Biochemist: The target is a MoaD/ThiS family protein from the TACK group: MLVNIKFVGRTRELSGTGELQLHIPGAAKVTLRDVISALRERGVRVDAEEPGVLVLVNGRNASFIKGLDTEVDDKSEVVIAYFSGGG

The starting binder is a nanobody, numbered sequentially: QVQLQESGGGLVQAGGSLRLSCAASGQTGSIEVVGWFRQAPGKEREFVALIDAETDPTYYADSVQGRFTISRDNAETTVYLQMNSLKPEDTAVYYCAADAIDPDGGRYYPIYWGQGTQVTVSS

Computed backbone of the complex, before any changes:
């Protein structure tokens, strides 16, 4: 299964580009946990639970779905952004 | 360096509309992403919408999808949040934020935040 990941703003430094395709073998559907693990194998470390990290699955903040257990498929769009702290 | 100022908040009846503005000043060409966030009393600040200033893709929280629209004025340094079909649960202080990069050094600035604008939706 191919999953497209878009990195916006400063998170683009994580992938070296603004977009990355992940191949997750054998699965028709996976979780965000599997996506994060596959990113780590590529040397892209994303802490989805770090304060300020925003992970959107089809425009929805994954923390309001199932967090790392949120389902992802080959029609899904995953967007990673960072907006720390704030005054 | 960038400064952000929100405006357009106020009191509105449920079902009504408001348009928020996030006016940016300073080195606004360094802005890569602008987001809207909101914080209701006693709750954590939550994501509402964001726009990539380079290519204009937009993303929305599920709770506002189809009702809110984020947009950018190409001639000015202002990002808007058009809020339609407002509900009492949309009541919050709305903040804009920007992720910007120093074009000379390639280093990201600290995230810029506005001061917030109050939106109150009555039933």
């Amino acid at each position: 299964m191919l999953v497209n990941i878009k990195f916006v703003g400063r998170t683009r430094e994580l992938s070296g580009t603004g977009e990355l395709q992940l191949h997750i073998p054998g699965a028709a559907k996976v979780t965000l946990r599997d996506v994060i693990s596959a990113l780590r194998e590529r040397g892209v470390r994303v802490d989805a639970e770090e304060p300020g990290v925003l992970v959107l699955v089809n425009g929805r903040n994954a923390s309001f779905i199932k967090g790392l257990d949120t389902e992802v498929d080959d029609k899904s769009e995953v967007v990673i952004a960072y907006f720390s702290g704030g005054g | 360096q960038v400064q952000l100022q929100e405006s357009g908040g106020g009191l509105v009846q449920a079902g009504g509309s408001l348009r928020l503005s996030c006016a940016a000043s300073g080195q606004t060409g360094s802005i890569e992403v602008v987001g809207w966030f909101r914080q209701a009393p006693g709750k954590e600040r939550e994501f509402v919408a964001l726009i990539d200033a380079e290519t204009d893709p937009t993303y929305y929280a599920d709770s506002v999808q189809g009702r809110f629209t984020i947009s950018r004025d190409n001639a000015e340094t202002t990002v808007y949040l058009q809020m339609n079909s407002l509900k009492p649960e949309d009541t919050a202080v709305y903040y804009c934020a920007a992720d910007a990069i120093d074009p000379d050094g390639g280093r990201y600035y600290p995230i810029y935040w506005g001061q917030g604008t109050q939106v109150t939706v009555s039933s």

Structural biologist: All structures and binding changes here are computed, with nothing measured in the lab.

Biochemist: Does I111A, in the binder's CDR3, impair binding?

Structural biologist: Yes, predicted binding is impaired. Ile111 rests against the target's Arg10 and Phe83. Alanine keeps Phe83 and adds backbone hydrogen bonds to target Ser84, but loses Arg10, as does binder Tyr108. The lost packing probably outweighs the new bonds.

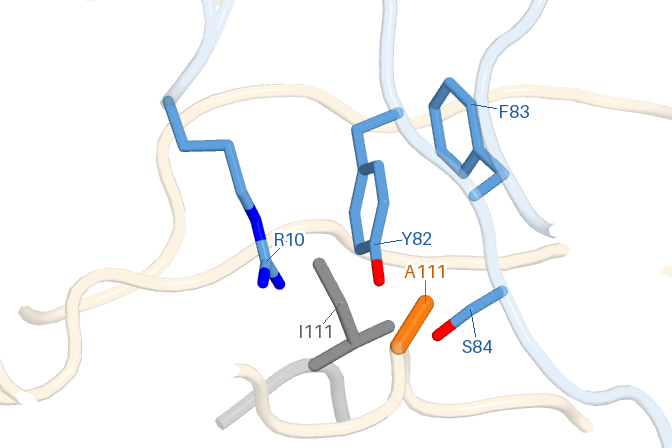
I111A beside target Arg10, Phe83 and Ser84, with the old side chain gray, the new one orange and target residues blue. Only one of the repeated predictions is pictured each time, with dashes for its possible hydrogen bonds; the text counts only contacts that most of the models share.

Biochemist: Is Y108V+Y109F, also in CDR3, an upgrade?

Structural biologist: No, a large predicted downgrade. Tyr108 lies against target Gly9, Arg10 and Glu13 and hydrogen-bonds to Gly9's backbone, while Tyr109's backbone bonds to Arg10. The mutant has no reliable docking. Valine lacks tyrosine's reach and hydroxyl, but either edit could be responsible.

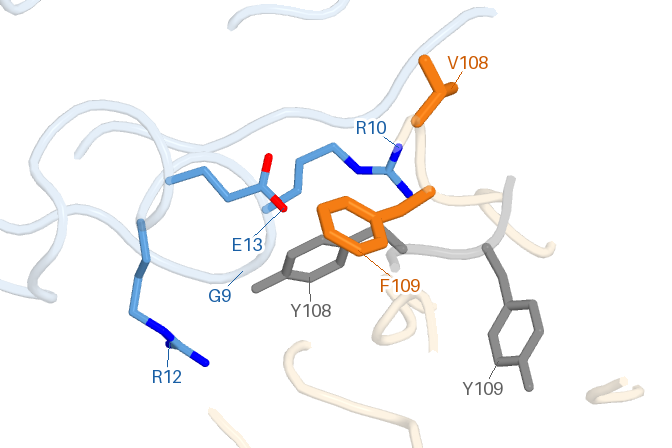
Y108V+Y109F laid onto the earlier pose, near target Gly9, Arg10 and Glu13.

Biochemist: Does P57G+Y59R, in CDR2, improve complementarity?

Structural biologist: No, predicted binding worsens sharply, and the model cannot place the binder with confidence. Pro57 only grazes target Lys6, whereas Tyr59 hydrogen-bonds to it and packs against it and Val79. Arginine might repel that lysine, and glycine might loosen the loop.

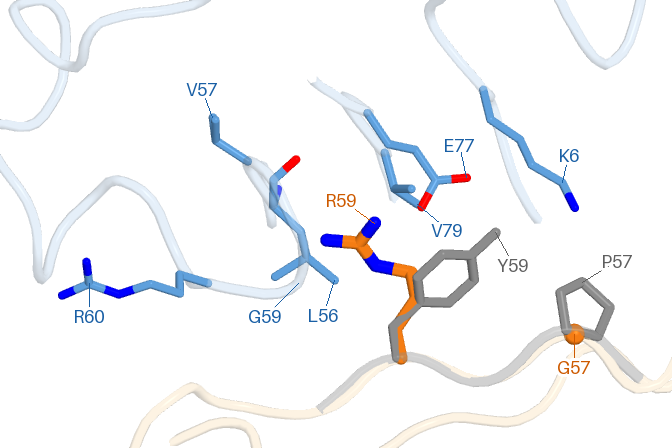
P57G+Y59R laid onto the earlier pose, near target Lys6, Glu77 and Val79.

Biochemist: Does V33A+I111S weaken binding?

Structural biologist: No, it is predicted to strengthen it, and becomes the reference. In CDR1, Ala33 largely gives up valine's contacts with target Val8 and Phe83, but binder Asp52 and Leu50, respectively, now reach them. Ser111 loses Arg10, keeps Phe83 and hydrogen-bonds to Ser84's backbone. Smaller side chains may let the surfaces settle together, though neither edit is isolated.

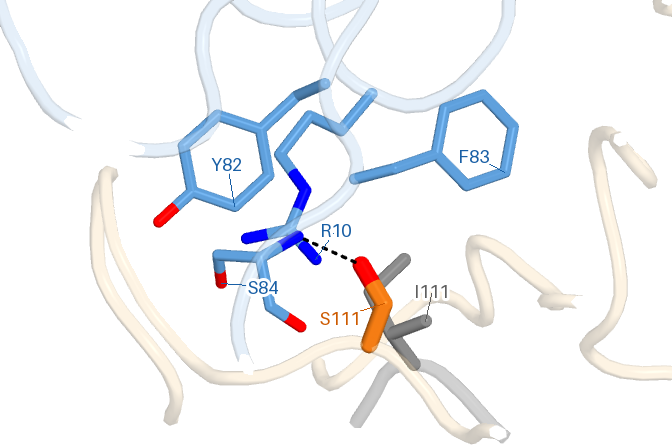
I111S beside target Arg10, Phe83 and Ser84.

Biochemist: Does D99Y+R107F, in CDR3, impair binding?

Structural biologist: Yes, severely in the prediction, with no dependable pose. Asp99 forms a salt bridge with target Arg10 and bonds to its backbone. Arg107 pairs with target Asp47 and also bonds to Arg10. Aromatic rings cannot replace those charge pairs, which plausibly explains the loss.

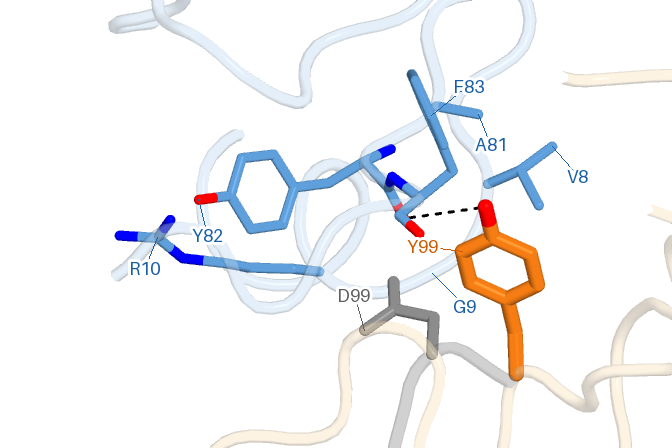
D99Y beside target Gly9, Arg10 and Phe83.

Biochemist: Is E54I+R107G an upgrade?

Structural biologist: No, a predicted downgrade. CDR2's Glu54 has a salt bridge to target Arg12, which isoleucine merely brushes. Gly107 loses arginine's hold on target Arg10, Leu14, Arg45 and Asp47. Either loss could matter.

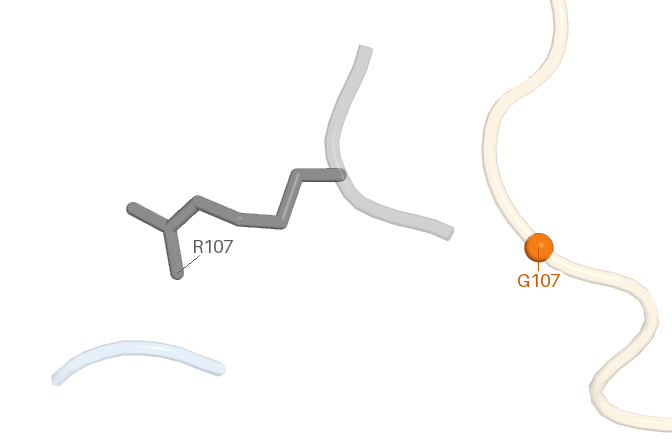
R107G with the old binder laid onto the new pose, and no target residue close enough to draw.

Biochemist: Does P110H, in CDR3, improve complementarity?

Structural biologist: Yes, predicted binding improves, and this is the new reference. Both proline and histidine hardly meet target Arg10, so direct contacts don't explain it. Elsewhere, binder Glu32 and Asp52 gain hydrogen bonds to target Arg12 and Gly9, while Asp99 and Arg107 lose theirs to Arg10. Removing proline's constraint may let the binder reseat.

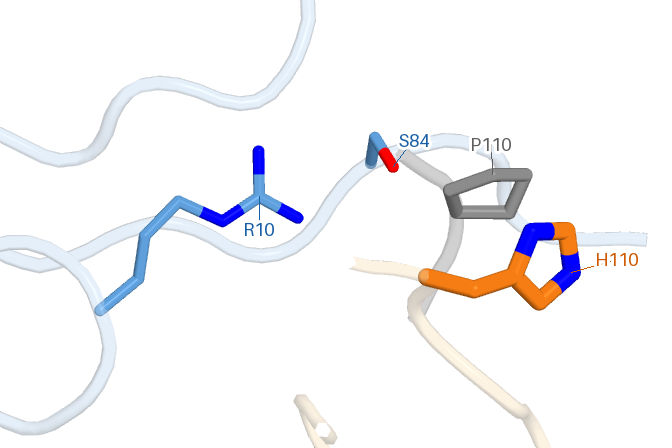
P110H near target Arg10 and Ser84.

Biochemist: Does D52G, in CDR2, weaken binding?

Structural biologist: Yes, greatly, according to the model. Asp52 packs against target Val8 and Arg12, bonds to Gly9's backbone and forms a salt bridge with Arg12. Glycine retains only a faint Val8 contact, and binder Glu32 also loses its bonds to Arg12. The aspartate seems to anchor this whole patch.

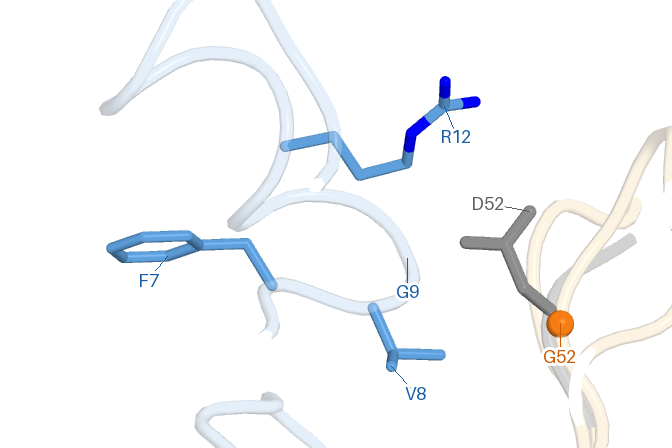
D52G beside target Val8, Gly9 and Arg12.

Biochemist: Does Y109T+S111T impair binding?

Structural biologist: Yes, predicted binding is badly impaired. Tyr109 now covers target Arg10 and Leu14; threonine gains a hydrogen bond to Arg10 but misses Leu14. Thr111 keeps serine's contacts and adds a bond to target Ser84. Binder Glu32 and Asp52 also lose some grip on Arg12, so the extra hydrogen bonds apparently don't compensate.

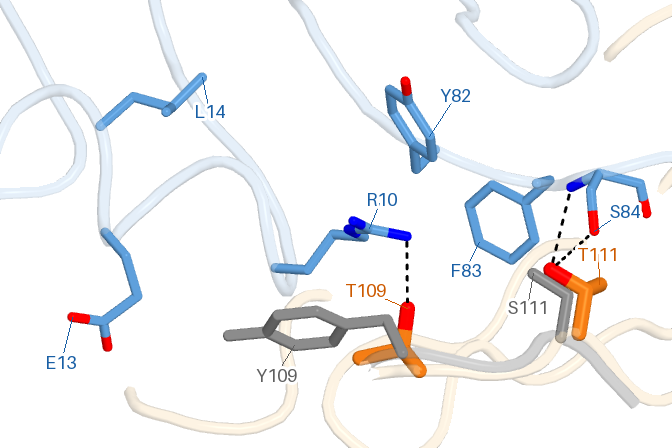
Y109T+S111T beside target Arg10, Leu14, Phe83 and Ser84.

Biochemist: Is D52A an upgrade?

Structural biologist: No, a large computed downgrade. Like glycine, alanine loses target Gly9 and Arg12 and only skims Val8, despite binder Tyr109 gaining contact with Glu13. That points to the missing carboxylate more than to glycine's flexibility.

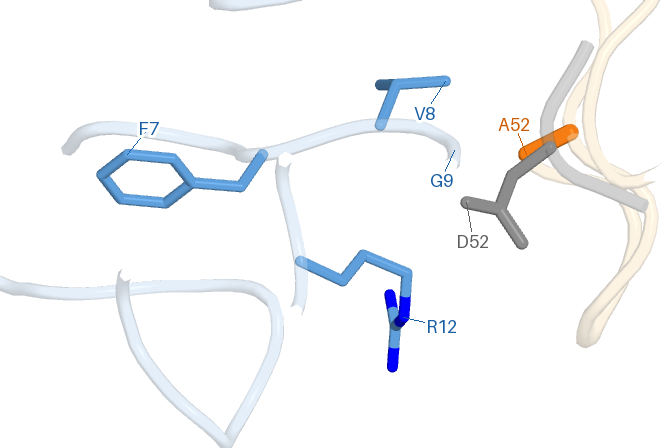
D52A beside target Val8, Gly9 and Arg12.

Biochemist: Does Y59N+S111Y improve complementarity?

Structural biologist: No, predicted binding is far worse, and no convincing complex forms. Tyr59 spans target Lys6, Val8, Glu77 and Val79, a surface probably too broad for asparagine. Tyrosine at 111 may crowd target Phe83 and Ser84, where serine fits. The two effects can't be separated.

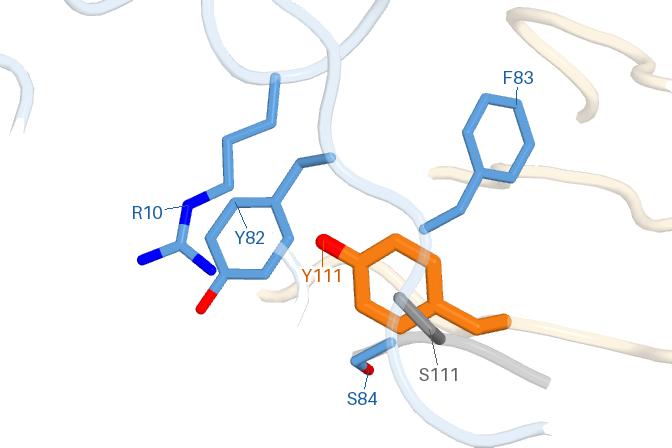
S111Y beside target Tyr82, Phe83 and Ser84.

Biochemist: Does Y59A+A98M weaken binding?

Structural biologist: Yes, the model says it does. Of tyrosine's target partners, Ala59 keeps only Val79. In CDR3, Ala98 just brushes target Phe83, and methionine finds no lasting contact. Losing the ring over the target's strands is a likely cause, though not an isolated one.

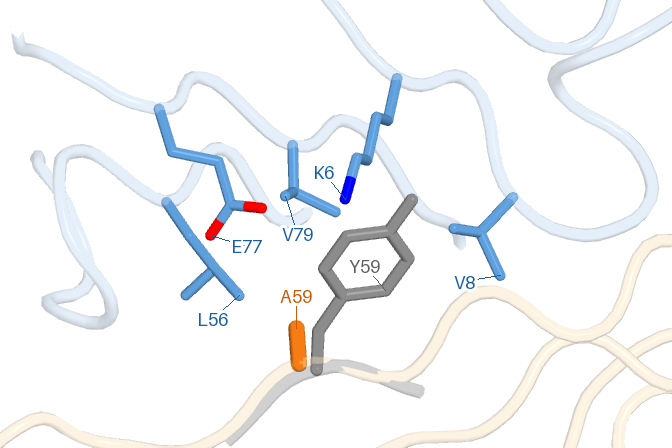
Y59A beside target Lys6, Val8, Glu77 and Val79.

Biochemist: Does D52S+S111V impair binding?

Structural biologist: Yes, heavily in the prediction. Serine's hydroxyl doesn't recover aspartate's bonds to target Gly9 and Arg12. Val111 packs against target Tyr82 and Phe83 but loses the hydrogen bond to Ser84. The earlier substitutions at 52 suggest that edit alone could account for the drop.

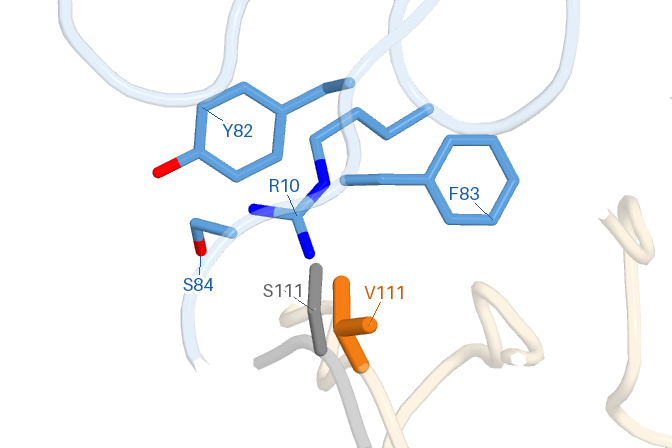
S111V beside target Tyr82, Phe83 and Ser84.

Biochemist: Is E32L+E54N an upgrade?

Structural biologist: Yes, a predicted upgrade, and it becomes the reference. Both glutamates form salt bridges with target Arg12, but both also sit near the like-charged Glu13. In CDR1, Leu32 keeps the backbone bond to Arg12 and packs against Gly9, Glu13 and now Arg10. Asn54 still rests on Arg12. Relieved repulsion and added packing may outweigh the lost bridges, especially as binder Asp52 still pairs with Arg12.

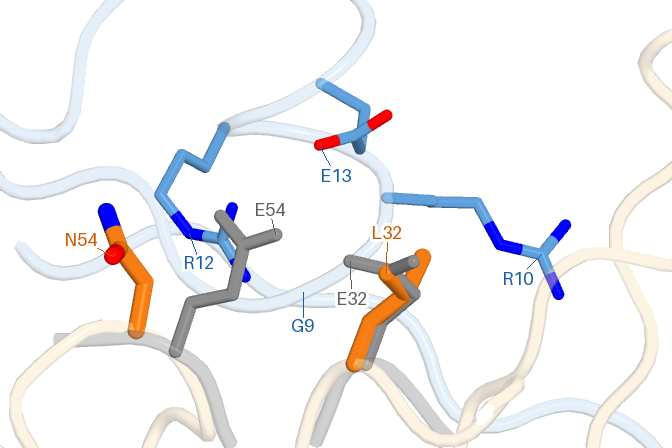
E32L+E54N beside target Gly9, Arg10, Arg12 and Glu13.

Biochemist: Does N54V+G105D improve complementarity?

Structural biologist: No, predicted binding is about unchanged, so the reference stays. Valine lies against target Arg12 as asparagine does, and CDR3 position 105 has no persistent target contact either way. Some hydrogen bonds to Arg10 and Arg12 disappear, while binder Leu50 gains target Ala81. Both positions look fairly tolerant.

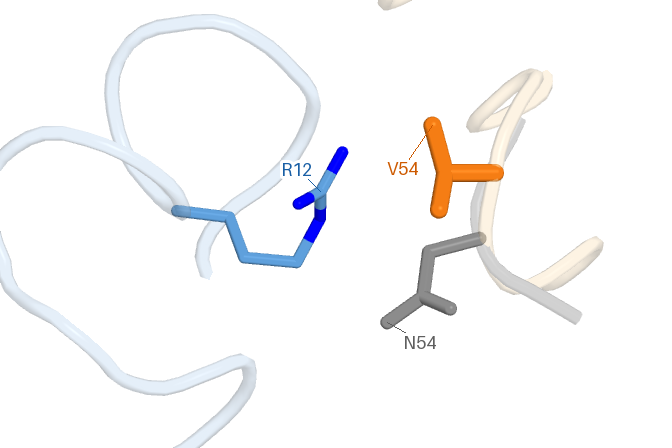
N54V beside target Arg12.

Biochemist: Does A97L, at the base of CDR3, weaken binding?

Structural biologist: Yes, it is predicted to. Both side chains touch target Phe83, but with leucine the binder's framework loses contacts: Trp113 with Phe83, and Arg45 with target Gly86. The extra bulk probably displaces Phe83 from a snug pocket.

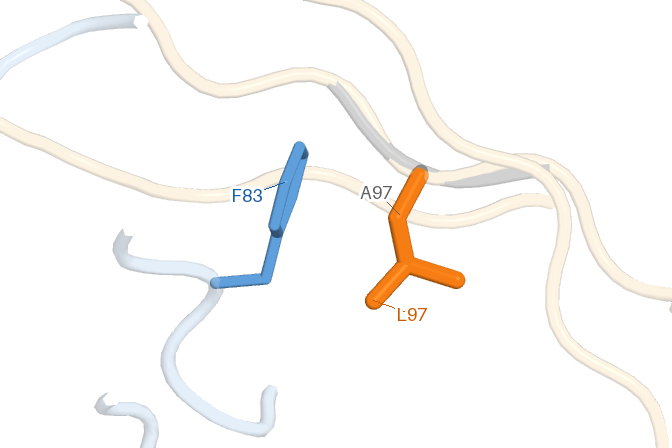
A97L beside target Phe83.

Biochemist: Does A33G+Y109P impair binding?

Structural biologist: Yes, modelled binding is impaired. Position 33 makes only light contact before and after. Pro109 keeps target Arg10 and gains backbone hydrogen bonds with Tyr82 and Ser84, but loses tyrosine's packing against Glu13 and Leu14. As with threonine, less coverage of that helix may be the cost, though both mutants carry a second edit.

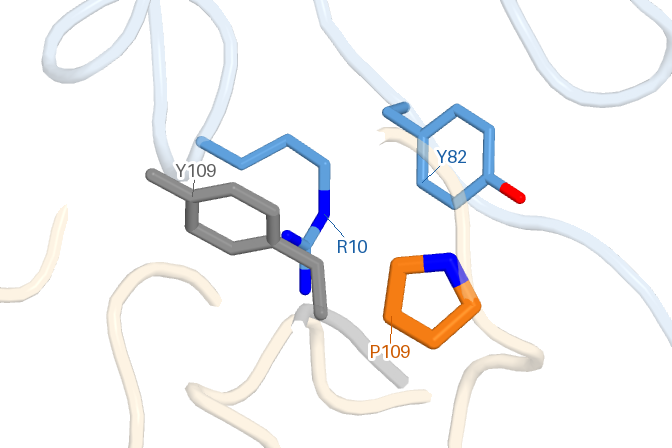
Y109P near target Arg10 and Tyr82, with the old binder laid onto the new pose.

Biochemist: Which design comes out best overall?

Structural biologist: The one carrying E32L+V33A+E54N+P110H+I111S. Its interface is confidently modelled, and it is predicted to bind far better than the start.

Its sequence is: QVQLQESGGGLVQAGGSLRLSCAASGQTGSILAVGWFRQAPGKEREFVALIDANTDPTYYADSVQGRFTISRDNAETTVYLQMNSLKPEDTAVYYCAADAIDPDGGRYYHSYWGQGTQVTVSS

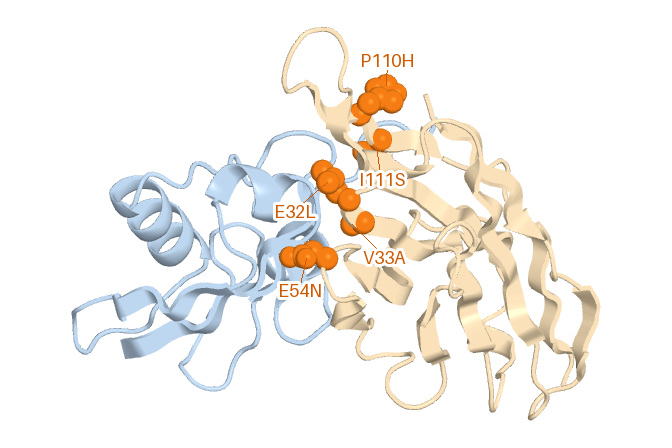
The whole final complex, with the target pale blue, the binder pale orange and side chains that differ from the start as orange spheres.

Biochemist: What does this target want from a binder?

Structural biologist: Around the target's helical Arg10, Arg12 and Glu13, the predictions favor precisely placed charge. Binder Asp52 pairs with Arg12 and has the clearest support. Asp99 pairs with Arg10, and Arg107 ends up paired with Glu13. Neutral residues at 32 and 54 are preferred to two glutamates near Glu13, and Tyr109 covers the helix out to Leu14.

On the target's strands, they favor broad aromatic contact, with binder Tyr59 over Lys6, Val8 and Val79, and framework Phe37 and Phe47 against Leu54. Target Phe83 sits among binder Phe37, Leu50, Ala97 and Trp113, with a small polar Ser111 bonding to neighboring Ser84. Histidine is preferred to proline at 110.

Avoid removing the carboxylate at 52 or adding bulk at 97. On the weaker evidence of paired edits, also avoid replacing the contacting tyrosines, stripping the charges at 99 and 107, or putting a large ring at 111.